# Swapping side chains on a minibinder for a DUF2914 protein

Our target is a bacterial DUF2914 domain-containing protein.

Here is its sequence: MMKSILGTAILLLAFQSVASGQTIAVEEFEFGTAVENRQIVNADSAFSADVGQVFCFTRITGAESETSVTHIWYLDGVEMATVELPVRGTDWRTWSSKTIFSDWTGEWSVDVLDAEGNMLMSKSFTVGM

And here is our starting minibinder, 63 residues long: QDEFDEFREAFQRMIVQIYLNIQRRYGRRMSRREKRRLQQYFRRVMRRYGLLNLNARADQDPQ

Computed backbone of the complex, before any changes:
């Protein structure tokens, strides 16, 4: 009797932990030269050195309450910017942009983190390569 | 932008150029651990001088 109650309690705690850990997802993750009407423009993975700026568009799904994601921009492994973005719905479109000077050629990437700092997804693009 | 932001932008560009020159000339001869140490050093320098959020923007649309 006591062992059955303990086993049930452990299962319920584990189930609650999994349920409370319900995760958001990145359903779209694209780079381009602008965002218009909540859509990426000129989607690509390679840009010329004179692009001027690049936009990182992400579509975040599964948020059960208001939360946030973070875009961390890298150039050749060096962090260049960290941008926090609110997520206020179960299907939420949000984006950041970065000015890219013509001498900042190389491999760029963006990491998308949840509000707890967990990596959701990472994607790369090139400039001037 | 004001005079201070223009200085910060120029400083950021100089720091990033130093990093890129090192990577271009020596990166193929560096181990992955050495590359990470270099990257962490430049991140620390840029963070110390407030250079990590310069010319980056957050945007979103309401649903």
């Amino acid at each position: 009797m006591m062992k059955s109650i303990l086993g049930t309690a452990i299962l319920l705690l584990a189930f609650q932990s999994v349920a409370s850990g319900q995760t958001i997802a990145v359903e779209e993750f694209e780079f381009g030269t602008a965002v218009e009407n909540r859509q990426i423009v000129n989607a690509d993975s390679a840009f010329s050195a004179d692009v001027g700026q690049v936009f990182c568009f992400t579509r975040i799904t599964g948020a059960e309450s208001e939360t946030s994601v973070t875009h961390i921009w890298y150039l050749d492994g060096v962090e260049m910017a960290t941008v926090e973005l609110p997520v206020r719905g179960t299907d939420w479109r949000t984006w950041s942009s970065k000015t890219i000077f013509s001498d900042w050629t190389g491999e760029w990437s963006v990491d998308v983190l949840d509000a707890e700092g967990n990596m959701l997804m990472s994607k790369s693009f090139t400039v001037g390569m | 932008q004001d005079e201070f932001d223009e200085f910060r932008e120029a400083f950021q560009r100089m720091i990033v150029q130093i990093y890129l020159n090192i990577q271009r000339r020596y990166g193929r001869r560096m181990s992955r651990r050495e590359k990470r140490r270099l990257q962490q050093y430049f991140r620390r320098v840029m963070r110390r001088y407030g250079l990590l959020n310069l010319n980056a923007r957050a945007d979103q649309d309401p649903q």

Every structure we discuss is predicted, and every verdict on binding is computed from those structures, not measured.

## Design 1: A56D

We would expect the A56D variant to bind more weakly than the starting design, our first incumbent. The alanine sits on the binder's strand, just grazing target A81, V83, S97 and K98. Aspartate forms a salt bridge with K98, but the preceding binder loop, N53 to N55, loses its hydrogen bonds to target T82, K98 and T99. The new charge pair probably costs the loop its fit.

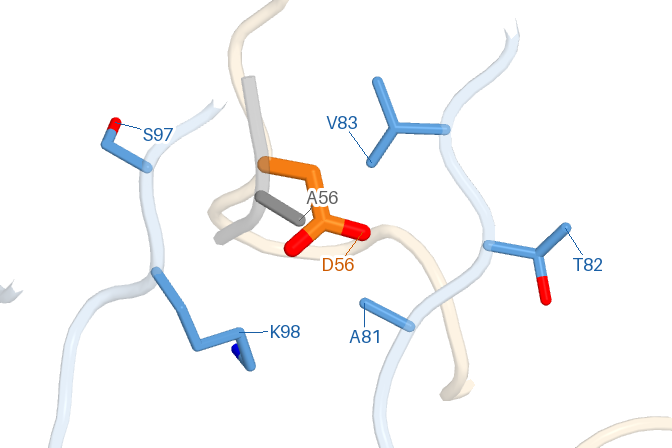
A56D, with the old side chain gray, the new one orange, and target A81, T82, V83, S97 and K98 blue. Dashes in these pictures mark polar contacts in a single prediction; only those that persist from model to model count as bonds in the text.

## Design 2: L51F

Predicted binding after L51F is worse than the incumbent's. This loop leucine has no lasting contact with the target, and the larger phenylalanine only brushes target M80. Binder L52 gains contact with target A81, but binder L20 and Q39 come away from target W104 and V78, respectively. The ring may be disturbing the helices for little return.

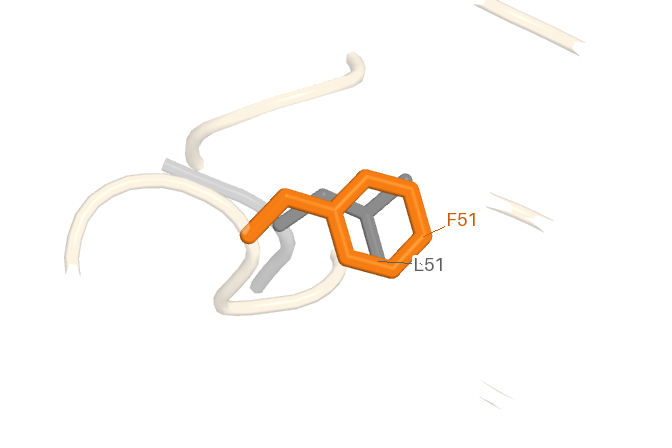
L51F, with no target residue near enough to draw.

## Design 3: Q39M

Once Q39M is introduced, the modelled interaction weakens. Q39, on the binder's second helix, lies against target G77 and V78 and hydrogen-bonds to the backbone of target D76. Methionine keeps only the G77 contact. It has a similar reach but no amide to donate a hydrogen bond, which plausibly explains the loss.

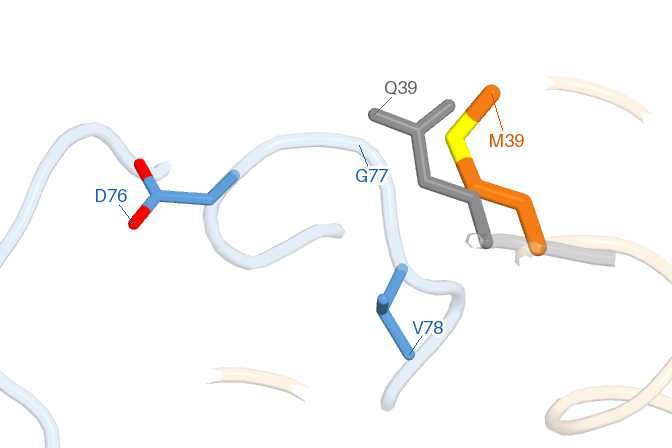
Q39M beside target D76, G77 and V78.

## Design 4: V16I/Y19F/N55D

We would expect V16I/Y19F/N55D to hold the target less tightly than the incumbent does. On the binder's first helix, I16 covers target M80 and W104 as valine did. F19 still meets target V78 but, lacking the hydroxyl, loses the hydrogen bond to the target's D76 backbone. In the binder's loop, D55 keeps the contacts with target T99 and adds a salt bridge to target K98.

Elsewhere, binder E9 and Q12 slip off target F101 and W104. With three swaps together, we cannot divide up the blame.

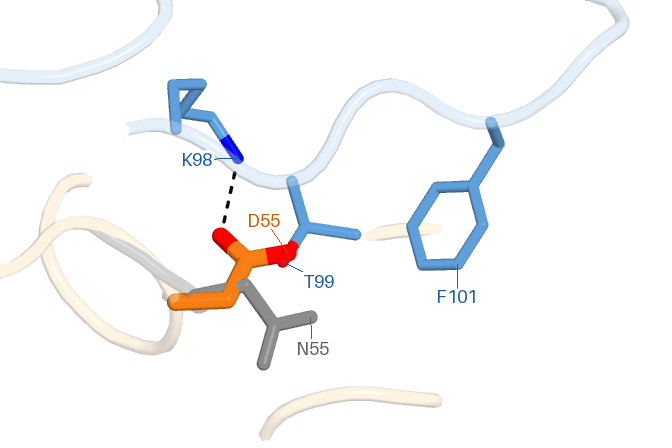
N55D with target K98, T99 and F101.

## Design 5: E9Q

Computed binding after E9Q is better than the incumbent's, so we carry this swap forward. On the first helix, glutamate rests against target F101, while glutamine only skims it. Far away, binder Q63 gains a backbone hydrogen bond with target R93, and binder D59 now bonds to target T94 through its side chain instead of its backbone. Removing a charge beside a hydrophobic ring may help, but the local contacts don't explain the gain.

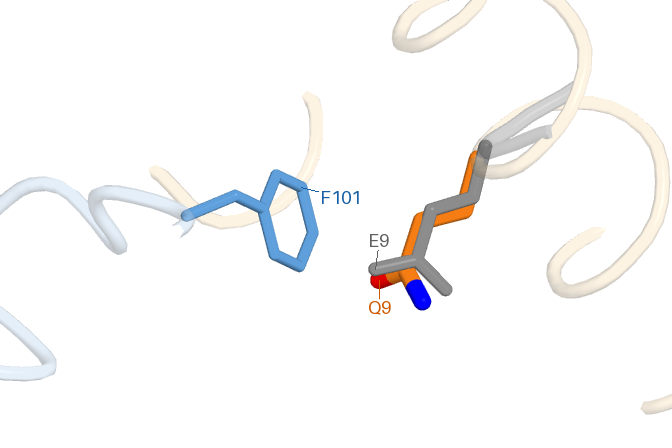
E9Q next to target F101.

## Design 6: Y19F

With Y19F introduced on its own, the predicted interaction weakens. The ring stays against target V78, but the hydrogen bond to the target's D76 backbone goes. Binder Q23 picks up a bond to that backbone, apparently without making up the difference. Since we have removed only a hydroxyl, we can infer that this group matters.

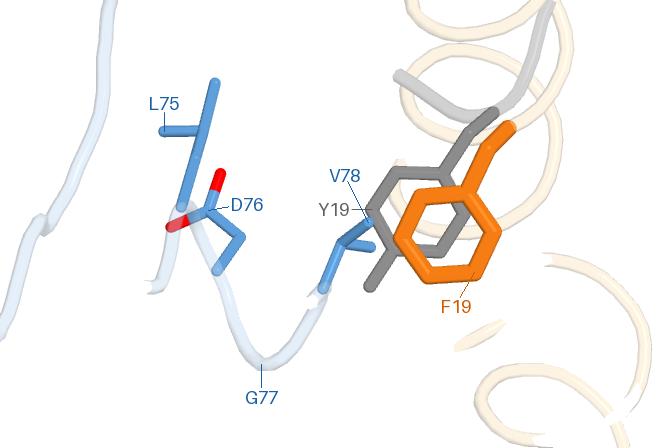
Y19F alongside target L75, D76, G77 and V78.

## Design 7: Q39R

We would expect the Q39R variant to bind far more weakly than the incumbent. Arginine preserves the packing against target G77 and V78, yet loses the hydrogen bond to the D76 backbone. You might think a positive charge would suit this acidic stretch of the target, but no salt bridge appears. Arginine may simply be too long to put a donor where glutamine does.

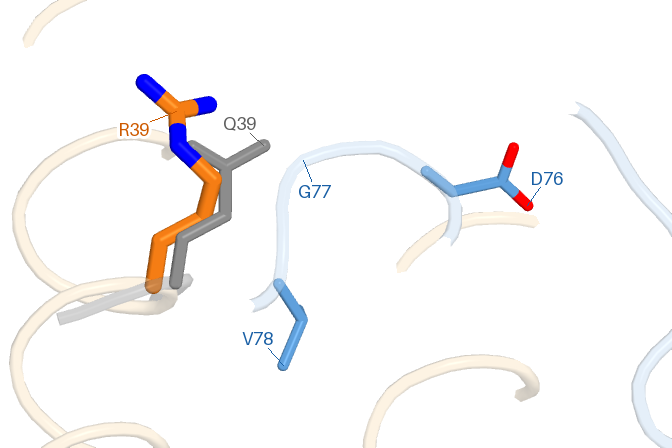
Q39R with target D76, G77 and V78.

## Design 8: Q23Y/N55G/R57Y

Predicted binding after Q23Y/N55G/R57Y is better than the incumbent's, and all three swaps join E9Q. On the first helix, Y23 settles against target D76, which glutamine hardly reached. In the loop, G55 gives up side-chain packing with target T99, keeps the backbone pairing, and adds a hydrogen bond from its own backbone to that residue, perhaps thanks to glycine's flexibility. On the strand, Y57 pairs with the backbone of target S97 as arginine did. We cannot credit any one swap.

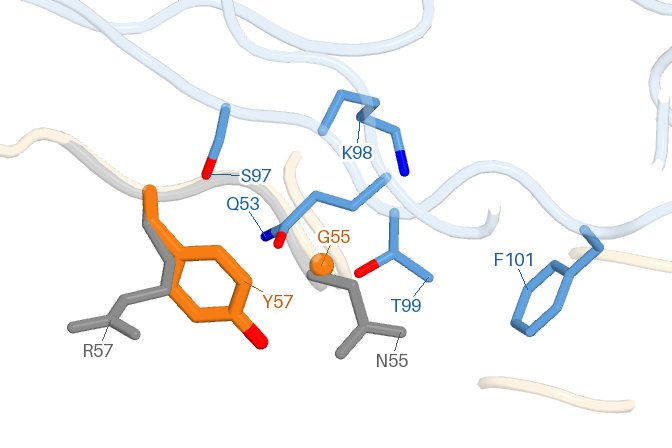
R57Y and N55G with target Q53, S97, K98, T99 and F101.

## Design 9: R13A/R43M/L54A

Once R13A/R43M/L54A is introduced, the modelled interaction weakens sharply. On the first helix, R13 lies across target F101 and W104 and forms a salt bridge with target D103; alanine retains only F101. On the second helix, M43 still touches target E79 but cannot replace arginine's salt bridge to it. In the loop, A54 keeps the backbone bond to target K98.

Binder Y19, L20 and Y23 also lose contacts with target D76. The missing charge pairs are likely contributors, though neither is tested alone.

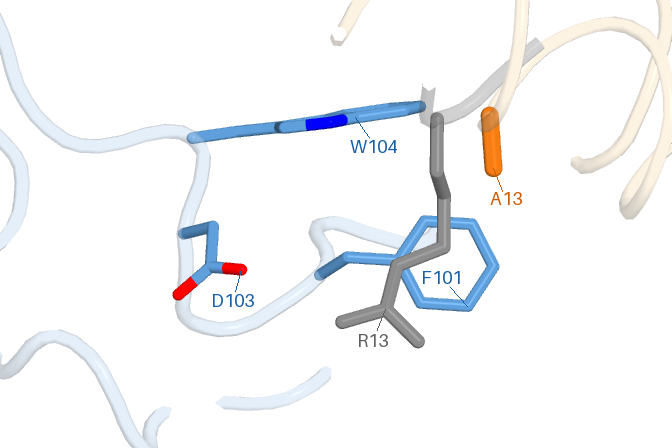
R13A with target F101, D103 and W104.

## Design 10: D59P

We would expect the D59P variant to bind about as tightly as the incumbent, which stays in place. Here in the binder's tail, proline still leans on target W95, but it has no backbone NH, and the backbone pairing with W95 disappears. Binder P62 gains contact with target W92 while binder D61 leaves target R38. Perhaps these changes roughly cancel.

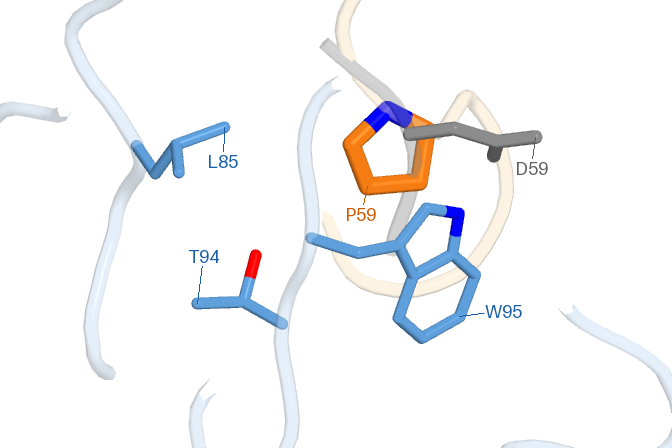
D59P near target L85, T94 and W95.

## Design 11: Y19F

Computed binding after Y19F, now with Y23 on the same helix, is far worse than the incumbent's. Again the bond to the target's D76 backbone vanishes, and this time the ring scarcely reaches target V78. Binder L20 and Y23 move onto V78, L20 leaves target D76 and W104, and binder R24 loses its hydrogen bond to target T105. The hydroxyl seems to help position this whole part of the helix.

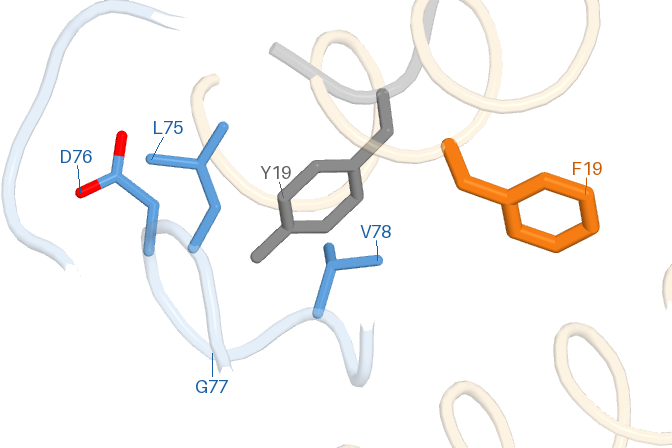
Y19F with target L75, D76, G77 and V78.

## Design 12: Q39H

Once Q39H is introduced, the predicted interaction weakens greatly. Histidine abandons target D76, G77 and V78, and instead touches and hydrogen-bonds to target E79. Binder Y19 also loses its bond to the D76 backbone, and a new salt bridge from binder R24 to D76 does not rescue the design. A polar side chain is apparently not enough here; its geometry seems to count too.

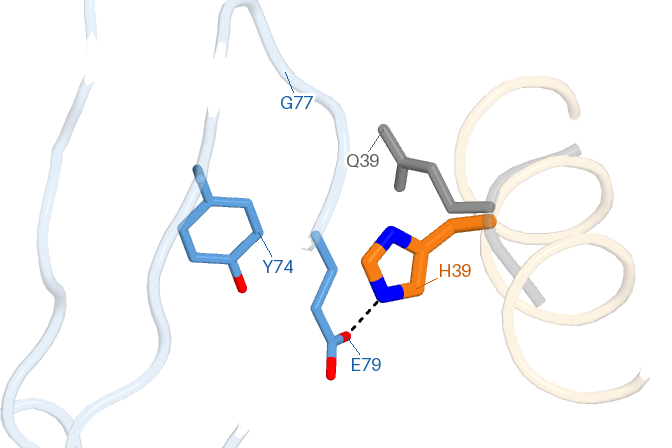
Q39H with target Y74, G77 and E79, the old binder laid onto the new pose.

## Design 13: L54Q

We would expect the L54Q variant to bind more weakly than the incumbent. This loop residue bonds to target K98 through its backbone, and glutamine does the same. Nothing else changes at the interface, so the contacts leave this result unexplained.

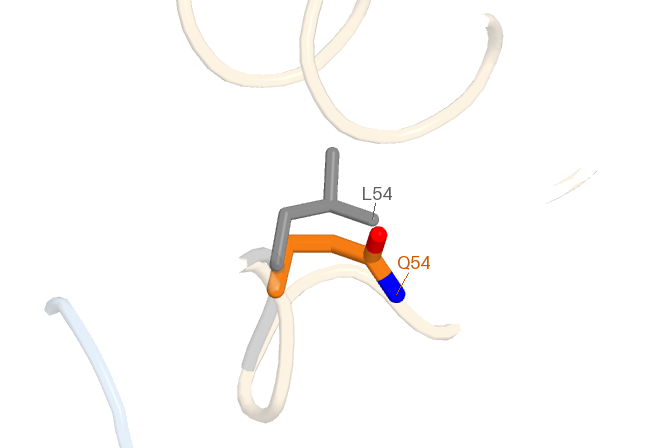
L54Q, with no target residue within drawing distance.

## Design 14: R13I/Q39N/N53F

Predicted binding after R13I/Q39N/N53F is far worse than the incumbent's. The variant cannot be placed reliably on the target, so we can reason only from the old contacts. Isoleucine cannot make R13's salt bridge to target D103. Asparagine may be too short for Q39's bond to target D76. And phenylalanine lacks the amide that links N53, in the binder's loop, to the backbone of target T82. Any or all could matter.

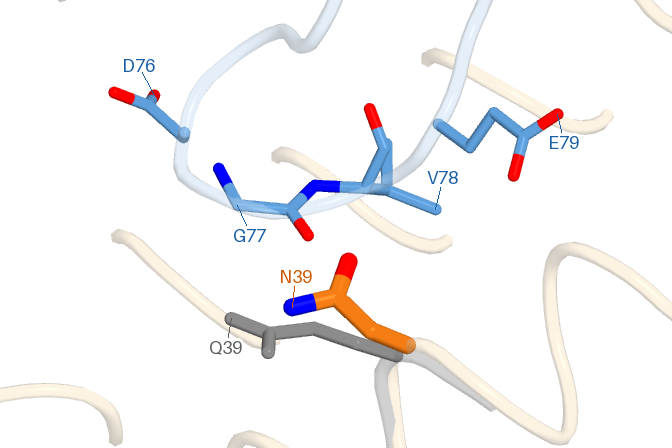
Q39N with target D76, G77, V78 and E79, the variant laid onto the earlier design's pose.

## Design 15: F42Q/R43Y/Q60P

With F42Q/R43Y/Q60P in place, the modelled interaction weakens substantially. On the second helix, Q42 meets target V78 more fully than phenylalanine did, while Y43 stays against target E79 without the salt bridge. In the tail, P60 trades glutamine's scattered light contacts for packing against target W95. This is another large drop that involves losing binder R43, which is suggestive, but again other swaps come with it.

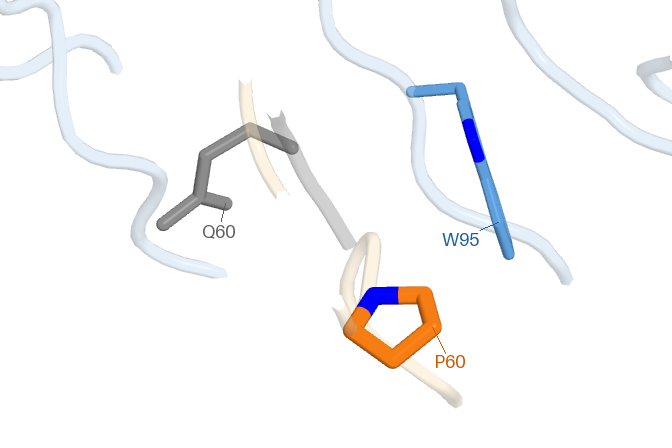
Q60P beside target W95, the old binder laid onto the new pose.

## Design 16: F4P

We would expect the F4P variant to bind more tightly than the incumbent, and we keep it. Neither residue, in the loop at the binder's N terminus, makes sustained contact with the target. The changes appear at the other end: binder D59 hydrogen-bonds to target T94, P62 meets target W92, and Q63 pairs with the backbone of target R93, while D61 leaves target R38. The effect is presumably indirect, and the contacts don't tell us how it arises.

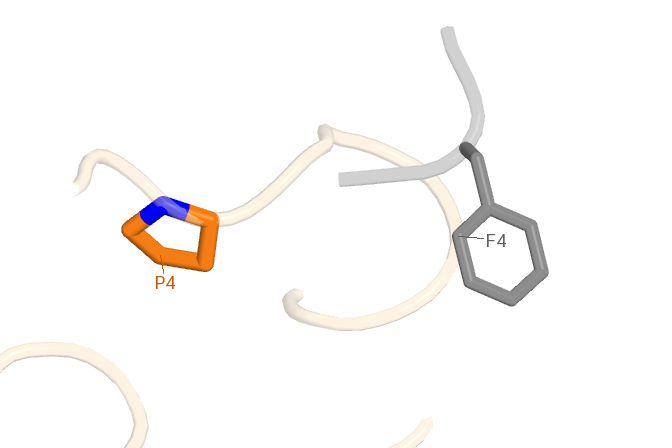
F4P, the old binder laid onto the new pose, with no target residue near enough to draw.

## What this target wants

Our best design carries F4P/E9Q/Q23Y/N55G/R57Y. It is predicted to bind far better than the start, with a confidently modelled interface.

Here is its sequence: QDEPDEFRQAFQRMIVQIYLNIYRRYGRRMSRREKRRLQQYFRRVMRRYGLLNLGAYADQDPQ

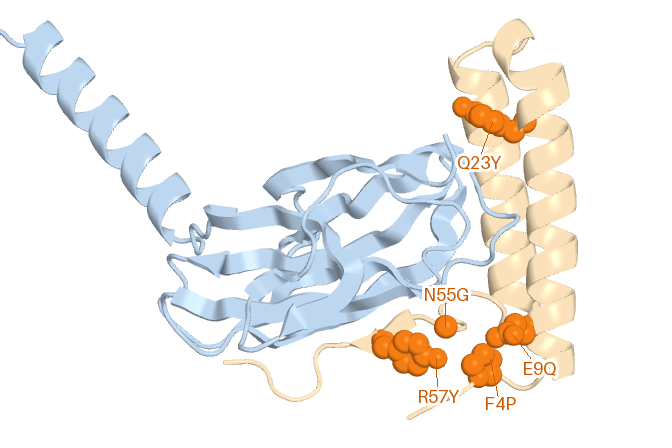
The final complex, with the target pale blue, the binder pale orange, and side chains that differ from the start as orange spheres.

So what do the predictions favor? Most clearly, they favor well-placed hydrogen bonds to the backbone of target D76, from tyrosine at binder position 19 and glutamine at 39, both also resting against target V78. Every replacement tried at either position fares worse.

Around these, the favored design covers the target's hydrophobic L75, M80 and W104 with binder V16 and L20. It answers target D103 and E79 with arginines at binder positions 13 and 43, although our evidence for those comes from combined swaps. Neutral glutamine is preferred to glutamate at 9, and proline to phenylalanine at 4, while Y23, G55 and Y57 are favored as a set. From N53 onward, the binder holds on largely through its backbone, pairing with target M80, T99, S97, W95 and R93.

Finally, the predictions argue against an aspartate at binder position 56, a phenylalanine at 51 and a glutamine at 54. And they tell us to be wary of a new salt bridge when it comes at the expense of hydrogen bonds the interface already has.